# Substitutions in a nanobody designed against a KTSC domain protein

The target is a KTSC domain-containing protein from Salisediminibacterium, and its sequence here may cover just one domain.

Target sequence: MEQTTIRDGYFDHLKFDDSNKQLHVRFSSGKYFLHYEVNKFDYIGLLSSSQMRRYYEDTILKKYPPEDMKN

Starting nanobody sequence: QVKLQQSGGGLVQPGGSLRLSCAASESITGIYYIGWYRQAPGNQRELVATISSDGSTGYADSVKGRFTISRDNAKNTVYLQMNNLEPGDTAVYYCNLLLLSRSGRLYNYWGQGTQVTVSS

Predicted complex (target, then binder):
């Protein structure tokens, strides 16, 4: 599982578990979302986006409902 | 700083084929993703194909079965073979390198773009 540090004021970091197709999102607020069954293509699309927050909200959140991990 | 040099675009008739190339200025090691994006006038840039450092590939639904991404590590080059081209494939194609450092820092590099035009 690899971790990508973003620190753009919205995201703190992302972790993608390719084996389990799970995307872990830690927000700058301290919130933590876990997304299930995430296609690697969409994860790569998120990382390469010039507007990551918009991509996340428009694509990831709509396609892959998260579990709020409350930690 | 990695530089990406693209080549291979052009004008082709429907049903034709083209191969795009994206040559990196240096050998890329570690965890990385290389992708091809395309942007038609008036549209958002869309991801069409990816290849990861582990060799796994992915494609947009619109190009599956027609486009093939491949890598030649000896030449630091990634290719996009585009077969059975349609007018809807007309766009500027960009290669992209995402390089993840050991510390988790993401480096994002773009090629200069190359025009593909599918027209009779």
């Amino acid at each position: 599982m690899e971790q990508t540090t973003i620190r753009d004021g919205y995201f703190d970091h992302l972790k993608f578990d390719d084996s389990n197709k799970q995307l872990h999102v830690r927000f700058s607020s301290g919130k933590y979302f876990l997304h299930y069954e995430v296609n690697k293509f969409d994860y790569i699309g998120l990382l390469s986006s010039s507007q990551m927050r918009r991509y996340y909200e428009d694509t990831i959140l709509k396609k892959y409902p998260p579990e709020d991990m409350k930690n | 700083q990695v530089k990406l040099q693209q080549s291979g675009g052009g004008l082709v008739q429907p049903g034709g084929s083209l191969r795009l190339s994206c040559a990196a200025s240096e050998s890329i090691t570690g965890i990385y993703y290389i992708g091809w994006y395309r942007q038609a006038p008036g549209n958002q840039r869309e991801l069409v194909a990816t290849i990861s450092s582990d060799g796994s590939t992915g494609y947009a639904d619109s190009v599956k079965g027609r486009f093939t991404i491949s890598r030649d590590n000896a030449k630091n080059t990634v290719y996009l073979q585009m077969n059975n081209l349609e007018p809807g494939d007309t766009a500027v194609y960009y290669c992209n390198l995402l390089l993840l450092s050991r510390s988790g820092r993401l480096y994002n590099y773009w090629g200069q773009g190359t025009q593909v035009t599918v027209s009779s």

The site combines a strand of the target (E2 to T5) with a helical stretch (K40 to S48). The nanobody meets it with its three variable loops, CDR1, CDR2 and CDR3, and part of its framework. Residues are numbered sequentially along each chain, without an antibody numbering scheme.

All structures and effects here are computed, and none has been confirmed by experiment. Each candidate makes a substitution in the running best, initially the starting nanobody, and is compared with it.

## G104D

Q: After the G104D substitution in CDR3, does predicted binding to the target go down?

A: No, it stays level. Binder G104 makes a backbone-to-backbone hydrogen bond with target T5 on the strand. Aspartate keeps that bond and adds packing against target Q3, while binder I31 loses contact with target E2. The starting design remains the running best.

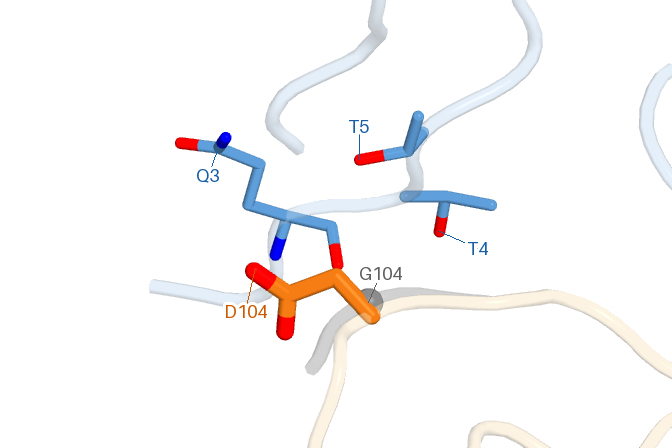
G104D beside target Q3, T4 and T5, with the old side chain in gray, the new one in orange and target residues in blue. The close-ups each come from a single predicted structure, whose polar contacts are dashed; the discussion ignores those that don't recur across predictions.

## G104A

Q: Would the G104A variant be expected to outcompete the running best for the target?

A: Plausibly not; they look evenly matched. Alanine preserves the backbone bond to target T5, and its methyl group finds no new partner. The position evidently does not need glycine's flexibility, but alanine is not kept.

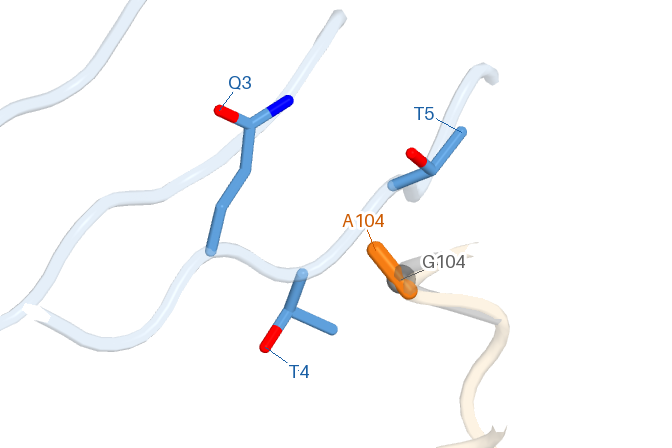
G104A with target Q3, T4 and T5.

## G58E

Q: Would G58E, in CDR2, tighten or loosen the predicted grip on the target?

A: Neither, likely. Glycine only grazes target F41, whereas glutamate packs against target K40, and binder N108 gains a hydrogen bond to the backbone of target S48. However, binder D54 loses its salt bridge to that same lysine, and binder T50 loses contact with target F41. The gains and losses may cancel, and G58 stays.

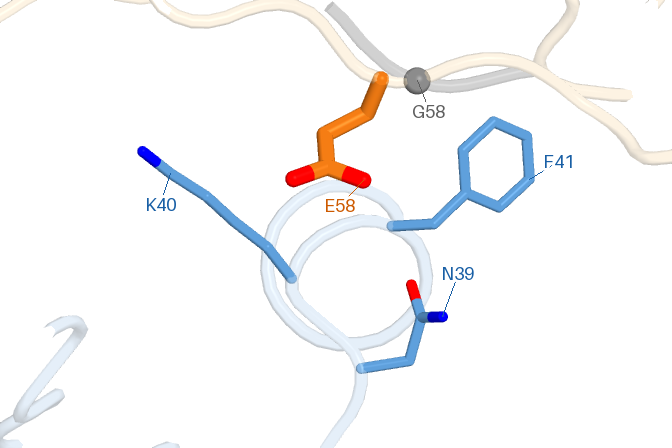
G58E with target N39, K40 and F41.

## G104N

Q: What is the predicted binding verdict on G104N?

A: Favorable: stronger binding. Asparagine keeps the backbone bond to target T5 and packs against target Q3, while binder I31 loses contact with target E2. Aspartate made the same changes without benefit, so contacts alone do not explain the gain. Perhaps a neutral amide suits this strand better than a negative charge near target E2. G104N enters the running best.

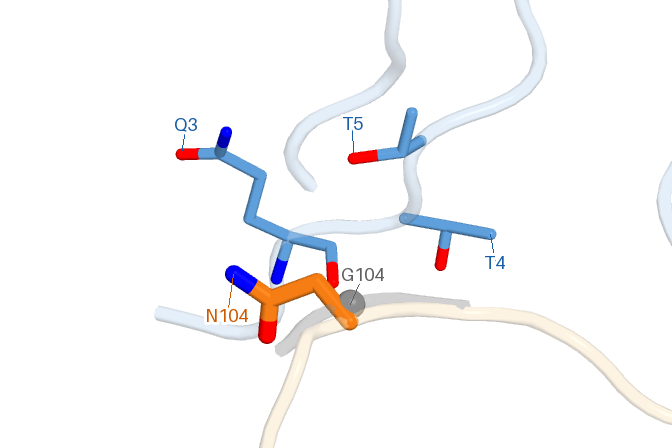
G104N with target Q3, T4 and T5.

## N104Y

Q: With N104Y at the same position, does predicted binding go down?

A: Yes, it goes down. Like asparagine, tyrosine packs against target Q3 and holds the backbone bond to target T5, so the contacts show no cause. A bulky ring may fit beside the strand less comfortably than a compact amide. N104 stays.

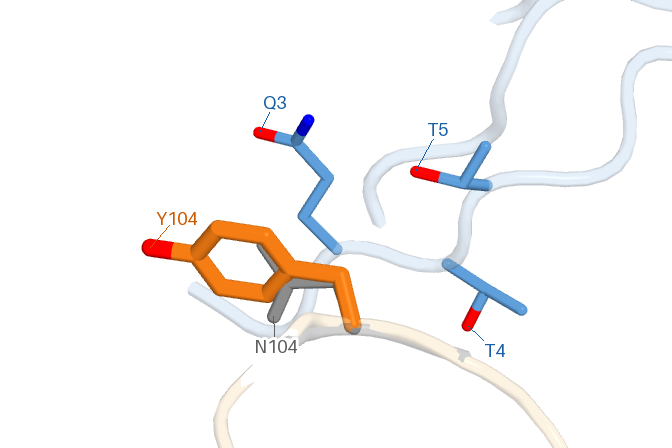
N104Y with target Q3, T4 and T5.

## Y59G

Q: Is the Y59G variant, changed in CDR2, predicted to outcompete the running best?

A: Plausibly not; the two look evenly matched. Binder Y59 only brushes target F41, and glycine does the same. Removing the whole side chain costs nothing evident, which suggests that the ring contributes little to the interface. The running best is unchanged.

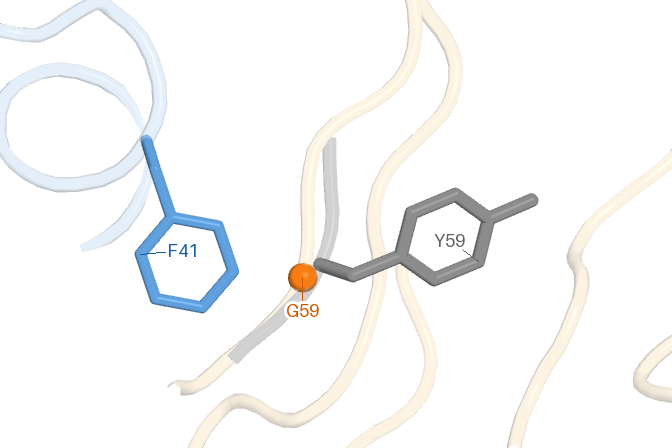
Y59G with target F41.

## Y59R

Q: Would Y59R tighten or loosen the modelled grip?

A: Neither, likely. Arginine is as marginal a neighbor of target F41 as tyrosine, and its positive charge finds no partner on the target. Elsewhere, binder Y33 picks up packing against target L47, with no clear benefit. Y59 stays.

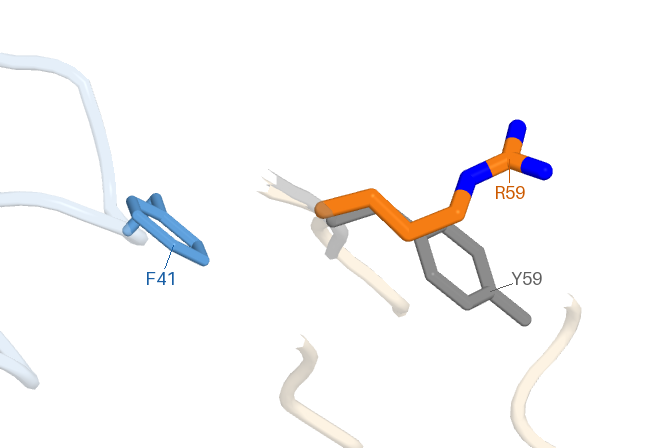
Y59R with target F41.

## S52H

Q: What is the computed binding verdict on S52H, in CDR2?

A: Favorable: stronger binding. In the running best, serine lies at the fringe of target K40 and I44. Histidine is longer, and its ring can donate a hydrogen bond to a carboxylate, here forming one with target E2. Binder Y33 also gains packing on target Y43, and binder N108 on target S48.

Binder D54 and S56 give up their salt bridge and hydrogen bond to target K40, but D54 also escapes the like charge of target D18. The exchange suggests that engaging target E2 is worth more than holding that lysine, although several contacts shift together. S52H is carried forward alongside G104N.

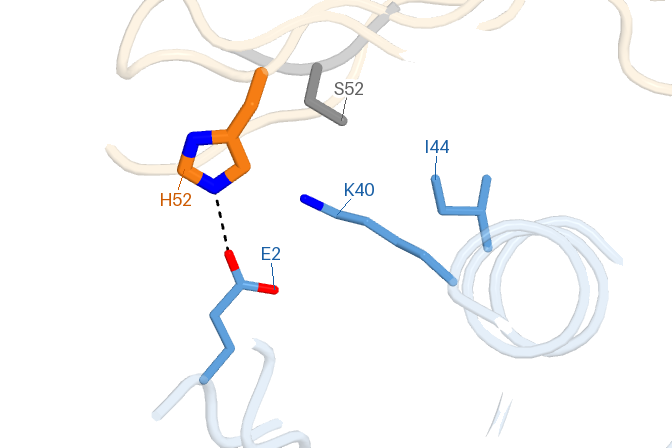
S52H with target E2, K40 and I44.

## I34M

Q: After the I34M substitution in CDR1, does predicted binding go down?

A: No, it stays level. Neither isoleucine nor methionine makes lasting contact with the target. Exchanging one hydrophobic side chain for another appears to leave the interface undisturbed, and I34 is retained.

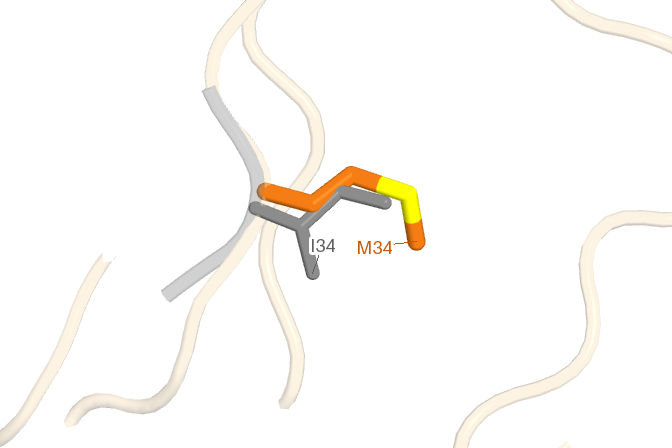
A close-up of I34M, with no target residue near enough to be drawn.

## L98S

Q: Would the L98S variant, changed in CDR3, be expected to outcompete the running best?

A: No, plausibly it would lose by a wide margin. Binder L98 packs against target L47 and S48 on the helix. With serine, the model cannot place the nanobody on the target with confidence, so there are no new contacts to interpret. A small polar side chain probably leaves this hydrophobic patch poorly covered. L98 stays.

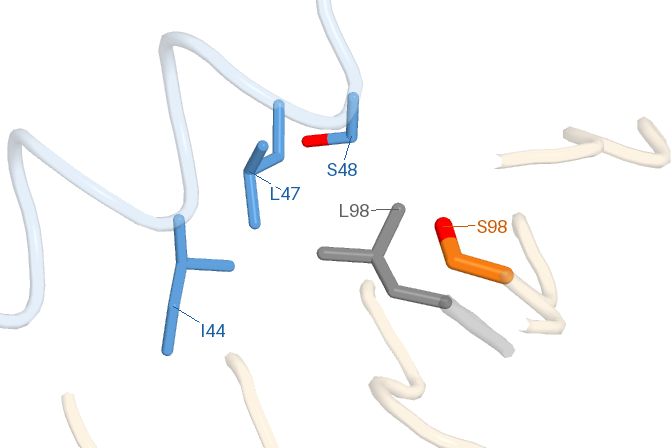
L98S with target I44, L47 and S48.

## T29F

Q: Would T29F, in CDR1, tighten or loosen the predicted grip?

A: Neither, likely. Threonine has no consistent contact with the target, and the much larger phenylalanine gains none. Extra hydrophobic surface seems to offer nothing when it has no partner to pack against. The substitution is not kept.

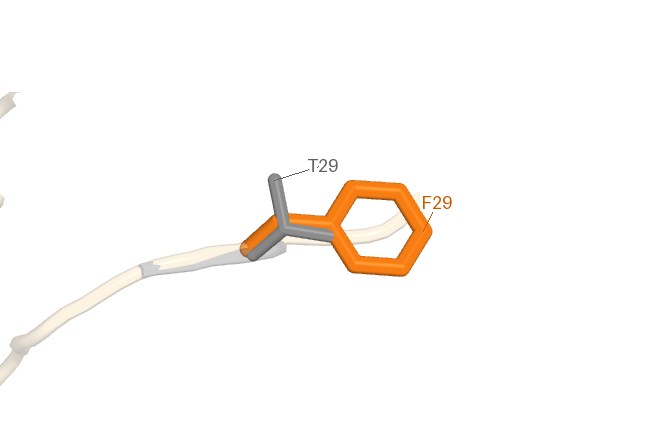
A close-up of T29F, with no target residue near enough to be drawn.

## Y32N

Q: What is the predicted binding verdict on Y32N, in CDR1?

A: Unfavorable: weaker binding. Binder Y32 has no stable target contact, and asparagine only skims target E2. The larger changes lie elsewhere: binder H52 loses its hydrogen bond to target E2, and the hydrogen bond from binder N108 moves from the backbone of target S48 to that of target L47. The tyrosine may help position the residues that do touch the target, and it stays.

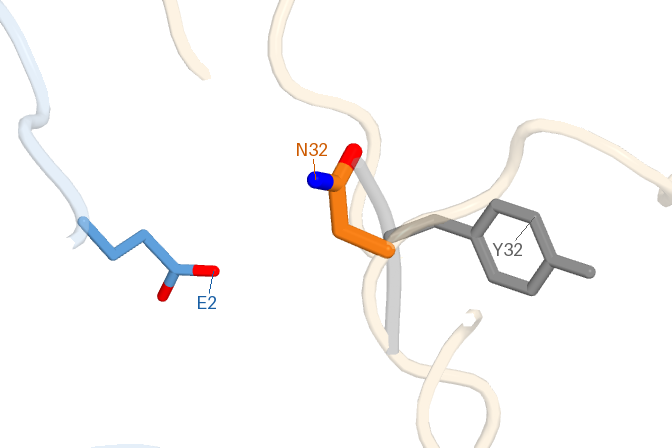
Y32N with target E2.

## Y107L

Q: After the Y107L substitution in CDR3, does predicted binding go down?

A: Yes, it goes down sharply. Neither tyrosine nor leucine is in regular contact with the target, so the contacts leave this loss unexplained. The ring may support the shape of CDR3, where its neighbors, binder L106 and N108, both meet the target. Y107 stays.

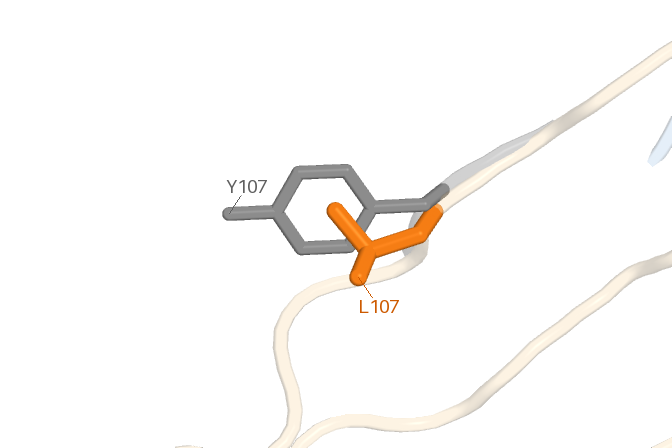
A close-up of Y107L, with no target residue near enough to be drawn.

## Y59M

Q: Is the Y59M variant predicted to outcompete the running best?

A: Plausibly not; they look about equal. Methionine, like tyrosine, makes only glancing contact with target F41, and binder T50 loses its packing on that residue at no clear cost. With glycine and arginine also neutral, position 59 appears broadly tolerant. The running best is unchanged.

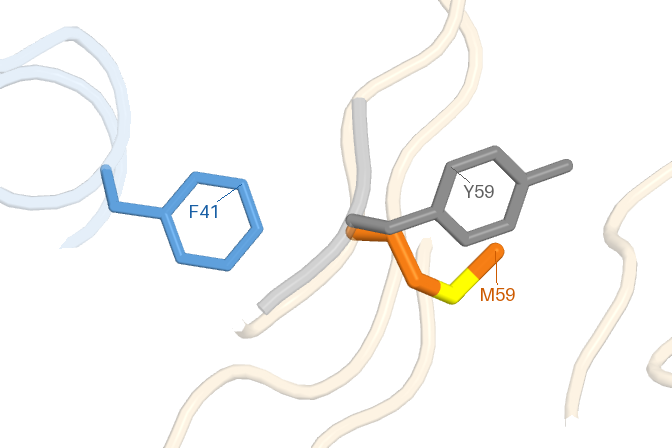
Y59M with target F41.

## L106E

Q: Would L106E, in CDR3, tighten or loosen the modelled grip?

A: Loosen it, and greatly. Binder L106 spans both parts of the site, packing against target T4 on the strand and target L47 on the helix. Glutamate yields no reliable model of the complex. A likely reason is that a carboxylate is costly to take out of water and press against a largely nonpolar surface. L106 stays.

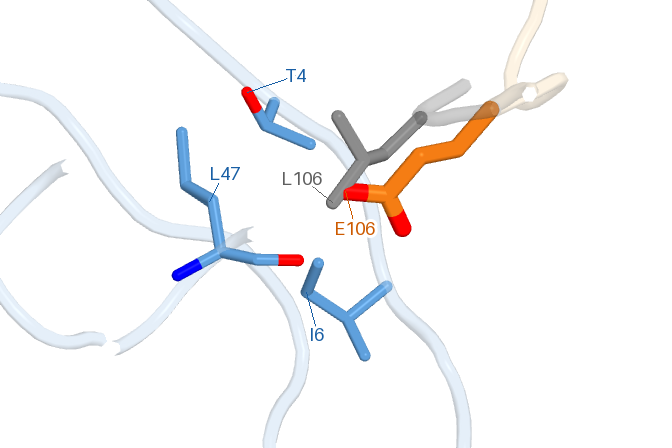
L106E with target T4, I6 and L47.

## L100I

Q: What is the computed binding verdict on L100I, in CDR3?

A: Favorable: stronger binding. In the running best, leucine packs against target E2. Isoleucine keeps that contact and also reaches target T4, while binder Y33 loses its packing on target K40. The two side chains are the same size, but isoleucine branches closer to the backbone, a shape that may fit the strand more snugly. L100I joins G104N and S52H in the running best.

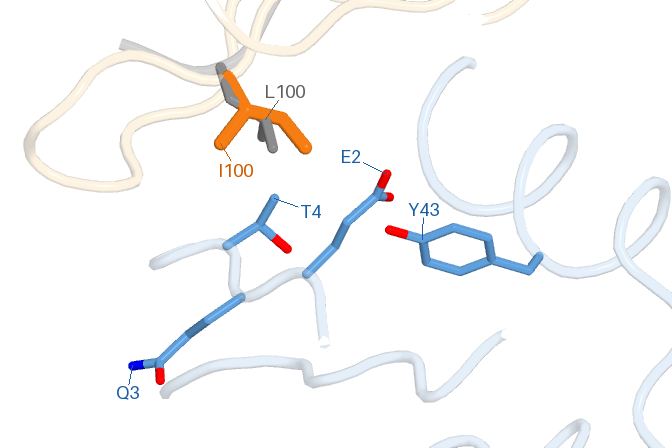
L100I with target E2, Q3, T4 and Y43.

## L98M

Q: After the L98M substitution, does predicted binding go down?

A: Yes, it goes down. Methionine still packs against target L47 and S48, but CDR1 rearranges its contacts. Binder Y32 now packs on target E2 and hydrogen-bonds to it and to target Y43. In exchange, binder I31 and Y33 lose their packing on target E2, and Y33 loses its hydrogen bond there. Given the serine result too, position 98 seems to need leucine's shape as well as its hydrophobicity. L98 stays.

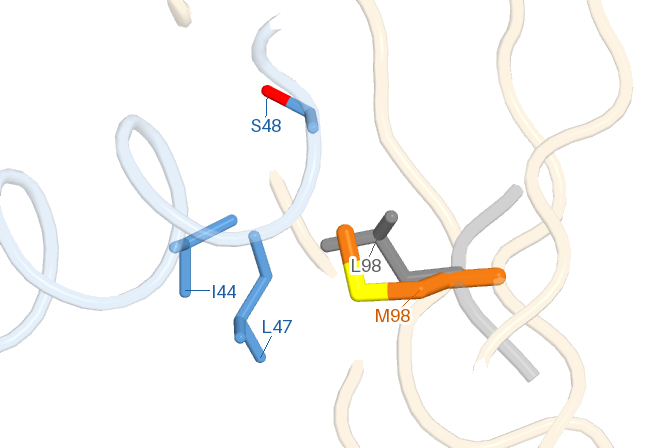
L98M with target I44, L47 and S48.

## Y33F

Q: Would the Y33F variant, changed in CDR1, be expected to outcompete the running best?

A: No, plausibly it would lose heavily. Binder Y33 hydrogen-bonds to target E2 and packs against target E2, Y43 and I44. Phenylalanine keeps this packing and adds target K40, but without a hydroxyl it cannot make the bond. Binder I100 also loses contact with target E2 and T4. The hydroxyl therefore seems to help hold the nanobody against the strand, and Y33 stays.

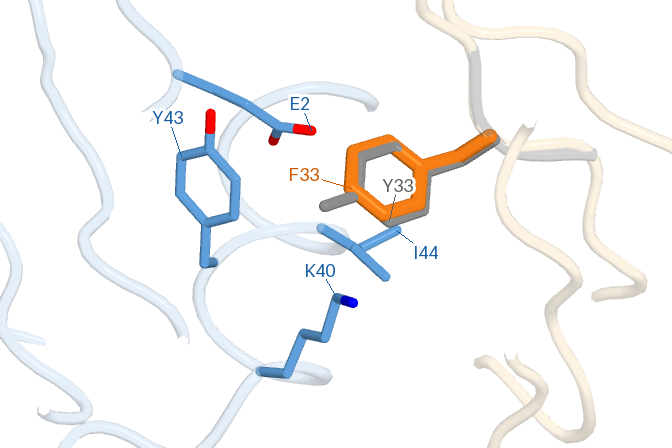
Y33F with target E2, K40, Y43 and I44.

## H52N

Q: Would H52N, in CDR2, tighten or loosen the predicted grip?

A: Loosen it, by a large margin. Asparagine loses histidine's hydrogen bond to target E2 and, like serine before it, only grazes target K40 and I44. Binder Y33 trades packing on target Y43 for target K40, binder I31 leaves target E2, and binder T50 leaves target F41. Serine and asparagine can both donate hydrogen bonds, so histidine's advantage probably lies in its reach and geometry. H52 stays.

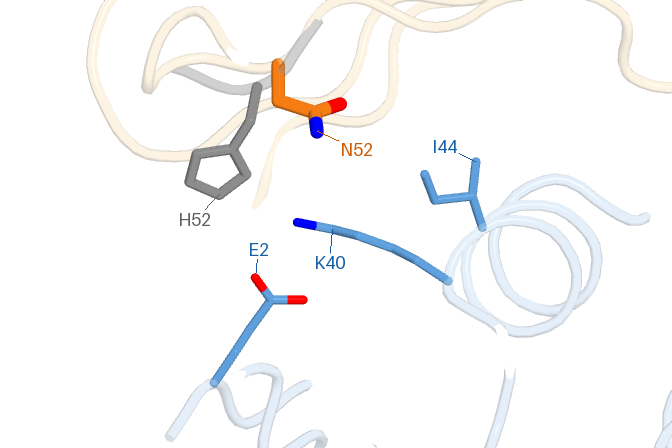
H52N with target E2, K40 and I44.

## The best design

The best design overall carries S52H, L100I and G104N. It is predicted to bind far better than the starting nanobody, and its interface is modelled with confidence.

Final nanobody sequence: QVKLQQSGGGLVQPGGSLRLSCAASESITGIYYIGWYRQAPGNQRELVATIHSDGSTGYADSVKGRFTISRDNAKNTVYLQMNNLEPGDTAVYYCNLLLISRSNRLYNYWGQGTQVTVSS

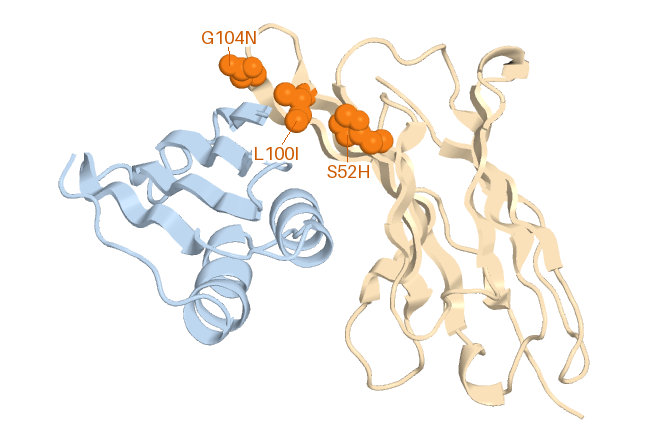
The whole final complex, with the target in pale blue, the binder in pale orange and the side chains that differ from the start as orange spheres.

## What this target wants from a binder

Along the strand, the predictions favor hydrogen-bond donors that reach target E2: tyrosine at binder position 33 and histidine at 52. They also favor isoleucine at 100, packed on target E2 and T4, and asparagine at 104, lying against target Q3 while its backbone bonds to target T5.

Along the helix, they favor hydrophobic packing, with leucine at binder positions 98 and 106 covering target L47. In the final model, binder L47 and T50 rest on target F41 and I44, and binder Y37, N108 and W110 surround target S48, though no candidate tests those binder positions.

The predictions argue against serine or methionine at binder position 98, a negative charge at 106, tyrosine's bulk at 104, a shorter side chain at 52 and loss of the hydroxyl at 33. They also favor keeping binder Y32 and Y107, which may support the loops without steadily touching the target. The substitutions tried at binder positions 29, 34, 58 and 59 make little predicted difference.